The site asks a small binder to meet several kinds of surface at once. Loops on the target carry both positive and negative charges, a strand and its neighboring loop expose polar groups and backbone, and a cluster of leucines offers a nonpolar patch nearby. A binder must therefore place charge, small polar groups and greasy surface side by side without letting them interfere.

The target was a bacterial transcription elongation factor GreA/GreB C-terminal domain-containing protein. All structures and outcomes here were computed by a structure prediction model, and none was measured in a laboratory.

Target sequence: MSRAFTKEDGDPDDDGLPERPVPLGPNPVTESGLAALKAKVETLKAELKDPARGKRAVERDLRYFEVRLKTAELTLPGEPGVVRFGSTVELAGPEGARRVRIVGHDEADAEAGLLSWTSPLADALLGKSAGAEVRLGPSRLKVLSVSGA

Starting minibinder, 69 residues and the first reference: QRLLTEEEFDPDYARVEFHNVLGSPNPAAARRRLREAMARQGVSAELFERALRELVRRAPELYPGFEDQ

Co-folded model of the target and the binder:
């Protein structure tokens, strides 16, 4: 094979689909987050055998999650009382109390109460204790309690 | 670069990315930056807006200021 590659022609296997960016910095995960990353990698590997979404899209996602799994650092919650990674935080807002858990980037799920440690809201909560207030848009939320796990 | 089809789009991608900007002091700017980042990943304007509308519909109190764009 003597054909030279150029950018304008691309590799025959390149469909122009950009890579998913990998978050910079540490990759802390909860126990369930680690299990979910493992499951996601296995699901994507199985999907490659018959990829309804297209092989390139599945391969792109697999590359992302393999890196996330490789860099995952299982991080257990610290002592109750101060918001840290893995803490469960009860927040009072105008629509009542809400419980969130500080979790890894890929674990984020608003409906499940899973708040990514890298989000601006989590950044505001980290290091706080009961009595502290944080903002969510026009609302003020008060930390009612902080527990481990 | 080409756009993702709806079938190629990982349904969790939008959820994770929108939630990771939760609590931004400037939701309009956060939405705009997220739109731009997702566009670079092949997410069409239509897919972006549909995913955002669904998230806001399910939990409007979590995304103040996001539906105004």
């Amino acid at each position: 094979m003597s054909r030279a590659f150029t950018k304008e022609d691309g590799d025959p296997d390149d469909d122009g689909l950009p890579e998913r960016p990998v978050p910079l910095g540490p990759n802390p995960v909860t126990e369930s987050g680690l299990a979910a990353l493992k499951a996601k990698v296995e699901t994507l590997k199985a999907e490659l055998k018959d990829p309804a979404r297209g092989k390139r899209a599945v391969e792109r996602d697999l590359r992302y999650f393999e890196v996330r799994l490789k860099t995952a650092e299982l991080t257990l919650p610290g002592e109750p009382g101060v918001v840290r990674f893995g803490s469960t935080v009860e927040l009072a807002g105008p629509e009542g109390a809400r419980r969130v858990r500080i979790v890894g980037h890929d674990e984020a799920d608003a409906e499940a109460g899973l708040l990514s440690w890298t989000s601006p809201l989590a950044d505001a909560l980290l290091g706080k204790s009961a009595g502290a207030e944080v903002r969510l848009g026009p609302s003020r939320l008060k930390v009612l309690s902080v527990s481990g796990a | 670069q080409r756009l993702l089809t709806e079938e190629e789009f990982d349904p969790d991608y939008a959820r994770v990315e929108f939630h990771n900007v939760l609590g931004s002091p400037n939701p309009a700017a956060a939405r705009r930056r997220l739109r731009e980042a997702m566009a670079r990943q092949g997410v069409s304007a239509e897919l972006f807006e549909r995913a955002l509308r669904e998230l806001v519909r399910r939990a409007p109190e979590l995304y103040p200021g996001f539906e105004d764009q």

The first mutant carried D to L at position 10. Predicted call: strongly reduced binding, so the reference was kept. In the reference, binder D10 sat in a loop and formed salt bridges with target R20 and K40, although target D61 was also close. No settled placement was predicted for L10. Leucine has no charge to offer the two basic residues, which probably accounts for the loss.

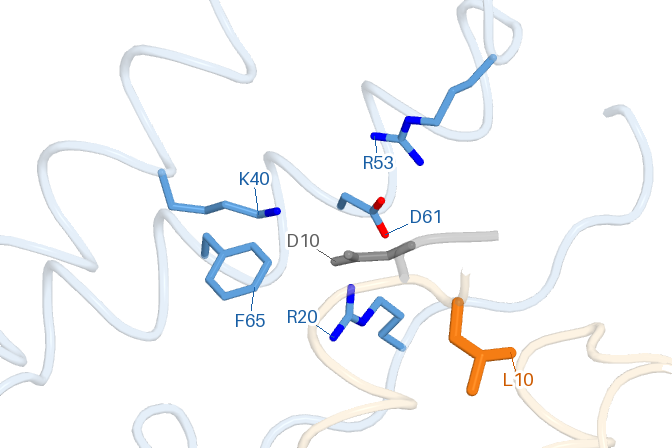
D to L at position 10, laid onto the earlier design's pose, with the old side chain in gray, the new one in orange and target residues R20, K40 and D61 among those in blue. Dashes in these pictures mark polar contacts in a single prediction; a bond that most other predictions lack is treated as absent in the text.

The next mutant combined L to R at position 22 with Q to D at position 41. Relative to the reference, the pair was predicted to be strongly detrimental to binding, and it was not carried forward. Binder L22, in a loop, had packed against target L121 and L136 and shared a backbone-to-backbone hydrogen bond with L121. Q41, on the second helix, had packed on target P21. Neither replacement had a reliable modelled position. A charged arginine probably suited the leucine patch poorly, but the share of each change was not separated.

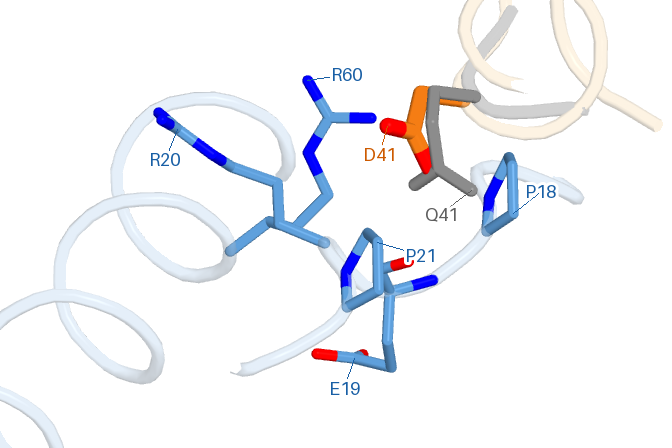
Q to D at position 41, laid onto the earlier design's pose, with target residues P18, E19, R20, P21 and R60.

Within the binder, E to V at position 7 together with L to T at position 22 was predicted to decrease affinity for the target by a wide margin. The reference stood. E7 had only brushed target A52 and R53, whereas L22 held the same leucine contacts described above. The model gave no dependable pose for the mutant. Threonine is smaller and more polar than leucine, so weaker nonpolar packing was a plausible contributor, though the two changes came together.

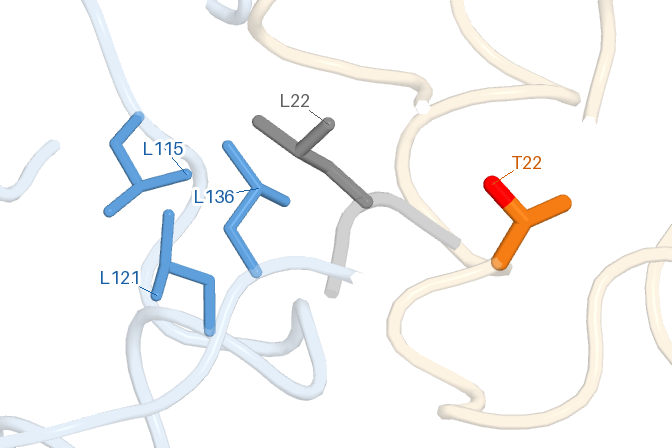
L to T at position 22, laid onto the earlier design's pose, with target residues L115, L121 and L136.

With G to F at position 23 and E to Y at position 61 applied to the binder, binding was predicted to go down sharply, and the reference was retained. Loop residue G23 had lain lightly against target P120, L121 and L136. E61 had formed a salt bridge with target R98 while sitting near the like-charged E95. The new interface could not be placed with confidence. Phenylalanine's added bulk at position 23 may have been hard to accommodate, but the result did not isolate it from the change at 61.

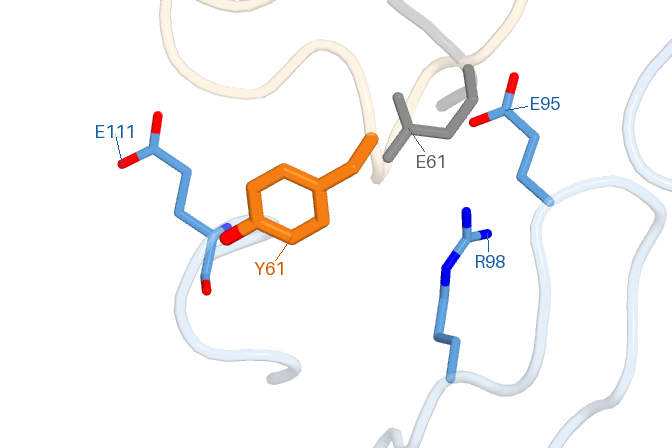
E to Y at position 61, laid onto the earlier design's pose, with target residues E95, R98 and E111.

The mutant examined next had N to R at position 20. Predicted call: much weaker binding, with no change of reference. N20, on the first helix, had packed on target H105 and hydrogen-bonded to that residue's side chain and backbone, as well as to S116 and T118. No trustworthy set of contacts was predicted for R20. The much larger, charged side chain probably could not replace a compact polar one here.

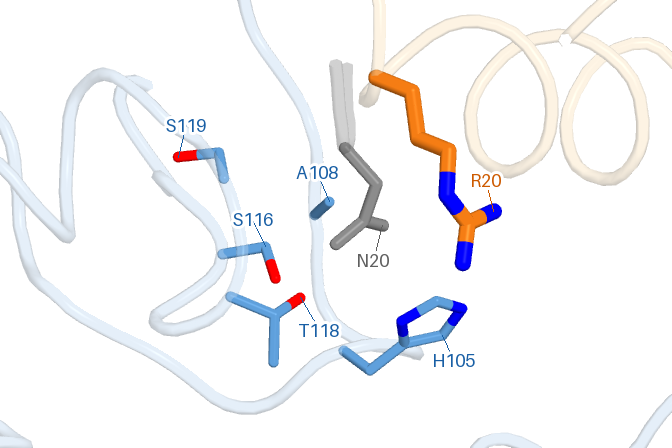
N to R at position 20, laid onto the earlier design's pose, with target residues H105, A108, S116, T118 and S119.

V to I at position 21 and L to V at position 62 were tested as a pair. Relative to the reference, they were likely to be highly detrimental to binding, according to the prediction, and were dropped. V21, on the first helix, had touched target P120 only lightly; L62, in a loop, had packed on R98 and A110. The mutant's contacts were too uncertain to read. Valine's smaller surface at position 62 may have mattered, but so may the change at 21.

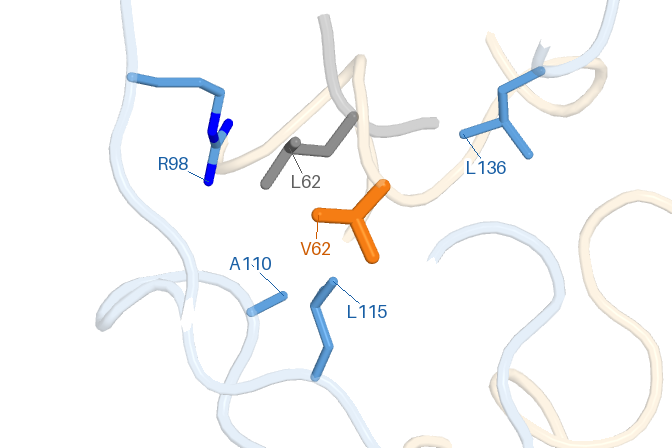
L to V at position 62, with target residues R98, A110, L115 and L136.

Within the binder, P to K at position 64 was predicted to decrease affinity for the target, a plain loss rather than a very large one. The reference was unchanged. P64 had packed on target L136, G137 and P138 from its loop, while K64 had no firm predicted placement. A long, charged side chain was probably a poor match for this largely nonpolar contact.

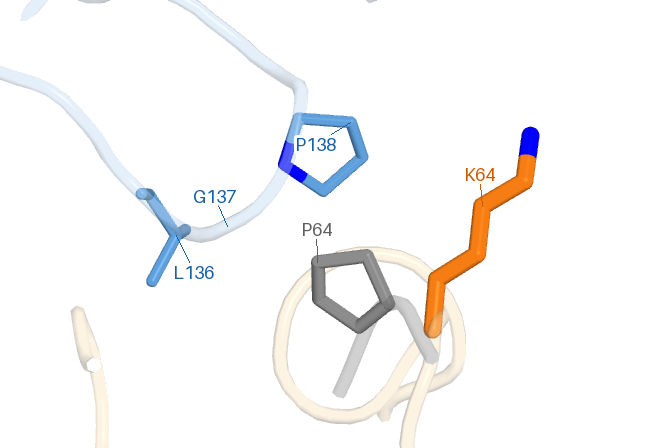
P to K at position 64, with target residues L136, G137 and P138.

With V to Q at position 21 applied to the binder, binding was predicted to go up sharply, and this mutant became the new reference. The direct contact hardly changed: both V21 and Q21 grazed target P120. Contacts therefore did not explain the size of the gain. A polar side chain may simply have suited this lightly covered position better than a nonpolar one.

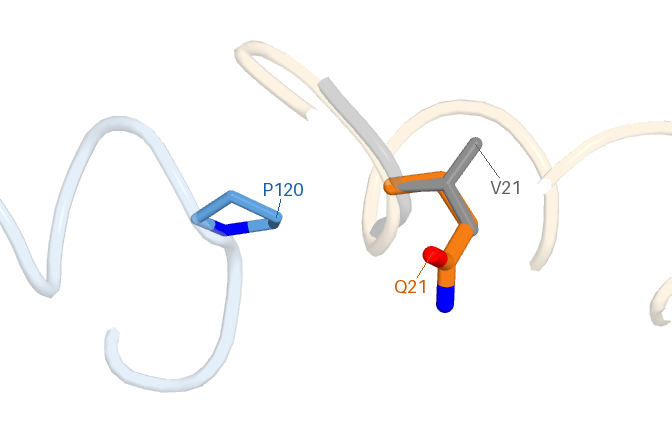
V to Q at position 21, with target residue P120.

The following mutant joined E to R at position 8 with R to Q at position 58. Predicted call: far weaker binding, leaving the Q21 design as reference. E8 had packed on target A57, and R58, on the third helix, had packed on and formed a salt bridge with target E111. Neither new residue had a clear modelled contact. Neutral glutamine cannot keep that salt bridge, a likely cost, although the effect of R8 was not separated from it.

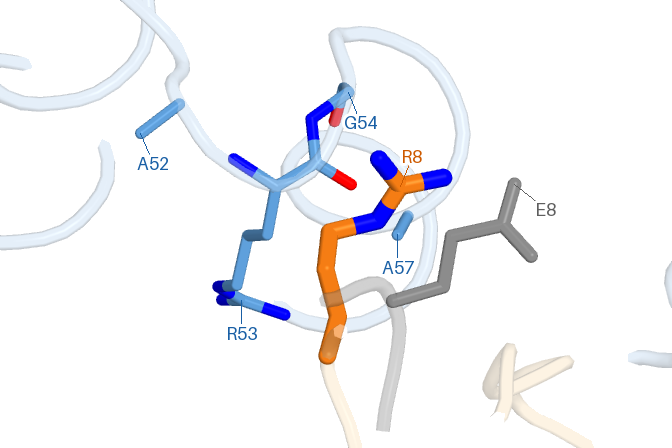
E to R at position 8, laid onto the earlier design's pose, with target residues A52, R53, G54 and A57.

N to Y at position 20 was likely, relative to the reference, to be severely detrimental to binding, again by prediction, and it was not adopted. N20 still made its polar contacts with target H105, S116 and T118. For Y20 the model offered no convincing arrangement. As with arginine at the same position, the larger side chain probably fitted badly where asparagine had been compact.

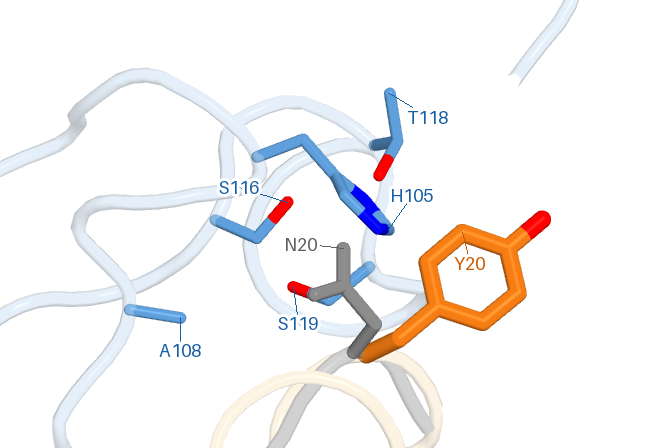
N to Y at position 20, with target residues H105, A108, S116, T118 and S119.

Within the binder, H to E at position 19 combined with L to W at position 62 was predicted to increase affinity for the target, a plain gain, and the double mutant became the reference. E19 kept the packing of H19 on target A108, D109 and A110 and hydrogen-bonded to the backbone of D109 and A110, despite the like charge of D109. At position 62, leucine had packed only on A110; tryptophan reached R98, V100, A110, L121 and L136 and hydrogen-bonded to the backbone of A110. Binder E61 also gained packing on R98 and a backbone hydrogen bond to it. Tryptophan's larger aromatic surface probably helped, but the two changes were not tested apart.

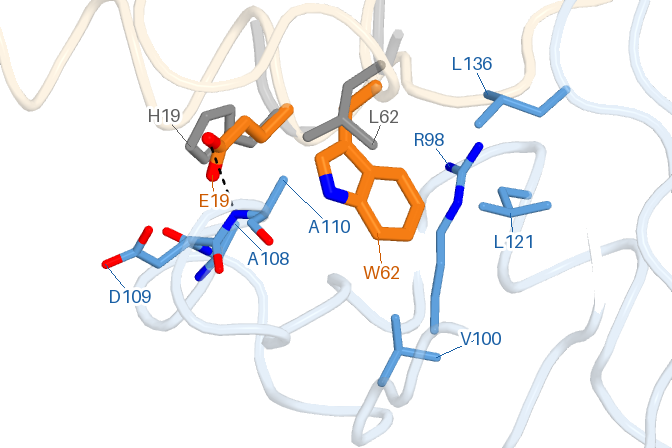
H to E at position 19 and L to W at position 62, with target residues R98, V100, A108, D109, A110, L121 and L136.

With G to A at position 23 and P to L at position 64 applied to the binder, binding was predicted to go down steeply, and the reference remained in place. A23 packed on target L121 and L136, which G23 had only skimmed. L64, however, kept only P138 of the proline's three contacts, losing L136 and G137, and E61 lost its backbone hydrogen bond to R98. Those losses may have outweighed the added contact at 23.

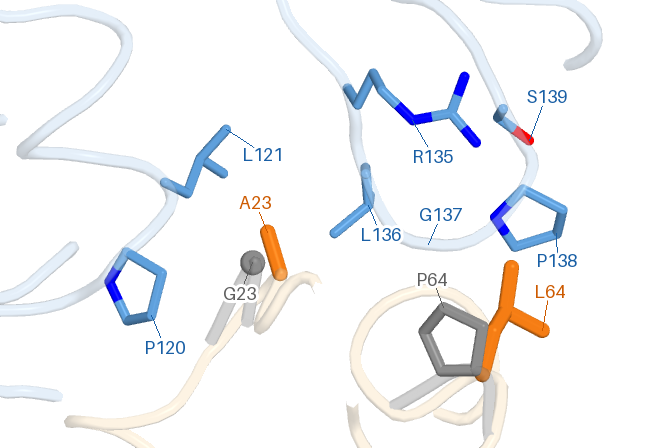
G to A at position 23 and P to L at position 64, with target residues P120, L121, R135, L136, G137, P138 and S139.

The mutant considered next carried L to D at position 22 and S to M at position 24. Predicted call: greatly reduced binding, with the reference kept. L22 had packed on target L115 and shared its backbone hydrogen bond with L121, while S24 had only neared P120. The altered interface was not resolved with confidence. Aspartate's charge was probably unwelcome beside the leucines, though methionine's part remained unknown.

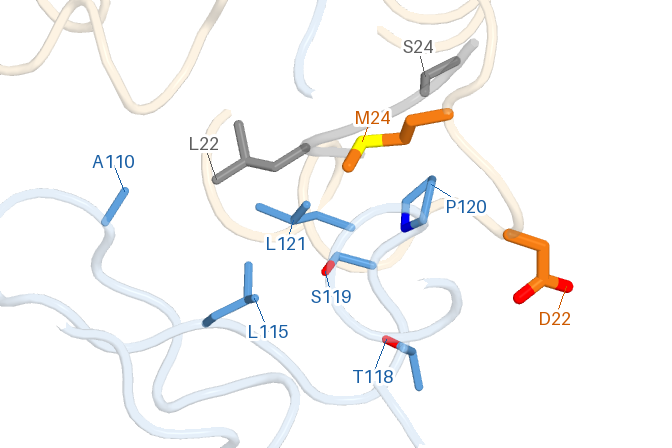
L to D at position 22 and S to M at position 24, laid onto the earlier design's pose, with target residues A110, L115, T118, S119, P120 and L121.

R to N at position 40 was likely, relative to the reference, to be neutral for binding the target, and it was not carried forward. On the second helix, both R40 and N40 came only marginally near target P18. With so little contact at stake, a flat prediction was unsurprising.

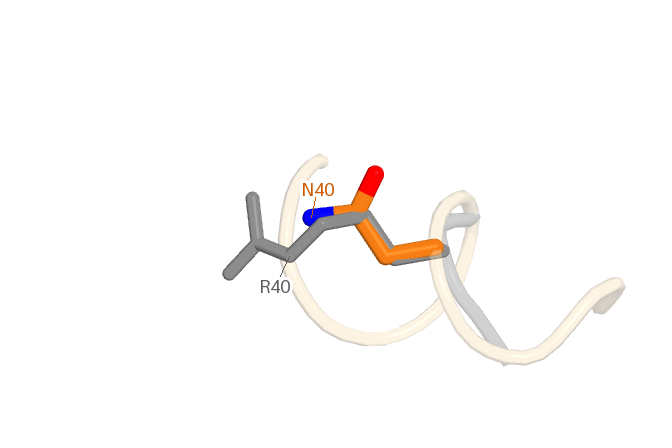
R to N at position 40, with no target residue close enough to be drawn.

Within the binder, R to K at position 2 with G to W at position 23 was predicted to decrease affinity for the target heavily, so the reference held. R2 had packed on target D15 and L17 and formed a salt bridge with D15. K2 still packed on D15 and hydrogen-bonded to the backbone of D14, but the L17 contact and the salt bridge were gone. W23 packed on L121 and L136, while binder E7 lost R53 and P64 lost G137. Positive charge alone apparently did not preserve the arginine's contacts, though bulky W23 may also have contributed.

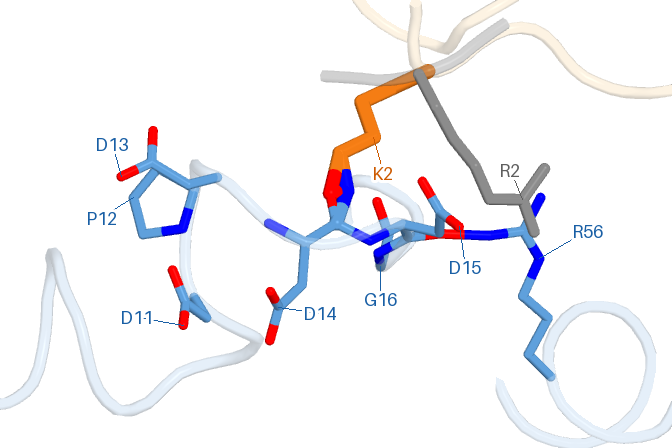
R to K at position 2, with target residues D11, P12, D13, D14, D15, G16 and R56.

With S to D at position 24 and E to K at position 61 applied to the binder, binding was predicted to stay about flat, and the reference was not replaced. D24 packed on target P120, where S24 had barely reached. K61 kept E61's packing on R98 and its backbone hydrogen bond, but brought like charges together. Binder V16 gained packing on D106. The retained contacts at 61 may explain the tolerance, although opposing effects of the two changes could not be excluded.

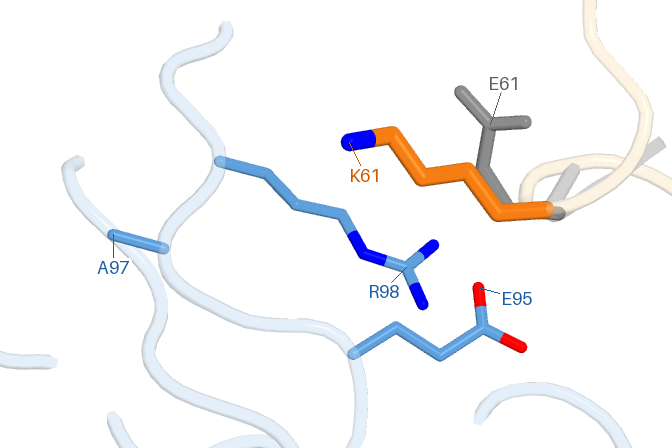
E to K at position 61, with target residues E95, A97 and R98.

Another mutant paired Y to D at position 13 with Q to I at position 21. Predicted call: severely weakened binding, and no new reference. Y13 had packed on target R20 and P21 from the first helix; Q21 had stayed at the margin of P120. No clear replacement contacts emerged. Loss of the large aromatic surface at 13 was a likely contributor, but the return to a nonpolar residue at 21 was not separated from it.

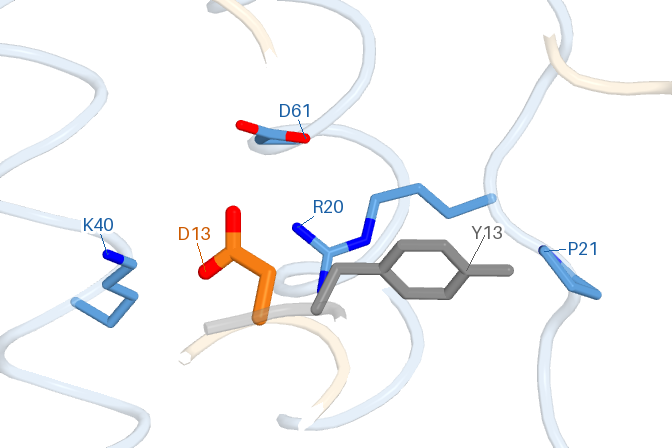
Y to D at position 13, laid onto the earlier design's pose, with target residues R20, P21, K40 and D61.

E to R at position 19 together with P to V at position 64 was likely, relative to the reference, to be strongly detrimental to binding, as modelled, and was set aside. E19 had packed on target A108, D109 and A110 and hydrogen-bonded to the backbone of the latter two. P64 had held L136, G137 and P138. Neither replacement had a dependable pose. Arginine might have been expected to suit acidic D109, so simple charge matching did not explain the result.

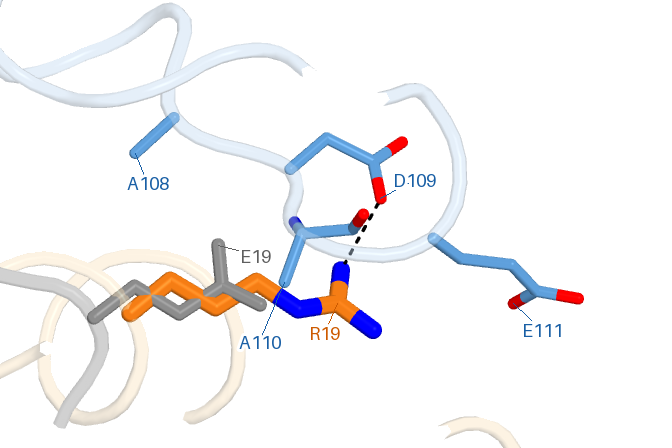
E to R at position 19, with target residues A108, D109, A110 and E111.

Within the binder, R to Q at position 40 combined with V to L at position 56 was predicted to increase affinity for the target, a plain gain, and this mutant became the reference. Q40 still only approached target P18, and neither V56 nor L56 had a steady target contact. Elsewhere, R2 gained a hydrogen bond to the backbone of D15 and L22 gained packing on L121, while E19 lost its hydrogen bond to the backbone of D109. These modest shifts did not clearly explain the gain, nor did they show which change produced it.

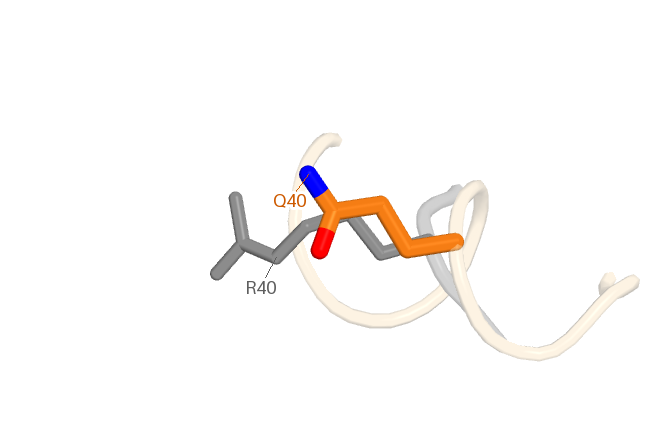
R to Q at position 40, with no target residue close enough to be drawn.

This last reference was the overall best, predicted to bind far better than the starting design. It carried E19, Q21, Q40, L56 and W62.

Final design: QRLLTEEEFDPDYARVEFENQLGSPNPAAARRRLREAMAQQGVSAELFERALRELLRRAPEWYPGFEDQ

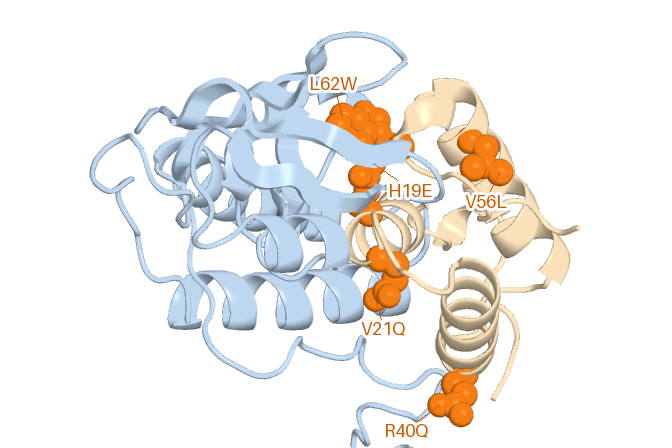
The whole final complex, with the target in pale blue, the binder in pale orange and the side chains that differ from the start as orange spheres.

Taken together, the predictions favored a binder that matched each part of the target with a different kind of side chain. At the charged loops, they favored acidic D10 facing target R20 and arginine at position 2 facing D15; lysine at 2 fared badly, although alongside a bulky change at 23. R58 paired with E111, and aromatic Y13 covered R20, but their replacements were tested only in combination.

Near H105, S116 and T118, the clearest preference was for compact, polar N20, since arginine and tyrosine each failed there alone. At the leucine patch, L22 was favored over arginine, threonine and aspartate, all tested with partners. W62 offered broad nonpolar and aromatic contact with V100, A110, L121 and L136, while valine there appeared in a losing pair. P64 was best kept: lysine lost on its own, and leucine and valine lost in company. G23 was also best left small, as alanine, phenylalanine and tryptophan all appeared in losing pairs.

Position 19 accepted glutamate near the backbone of D109 and A110, but arginine there came with a large loss in a pair. At the sparsely contacted position 21, glutamine was strongly favored over valine, and isoleucine appeared only in losing pairs. Position 40 tolerated asparagine, and position 61 tolerated lysine alongside D24, so neither original charge seemed essential. The main things to avoid were charge against the leucines, bulk at position 20 and the loss of well-matched salt bridges; added contact alone did not guarantee a better prediction.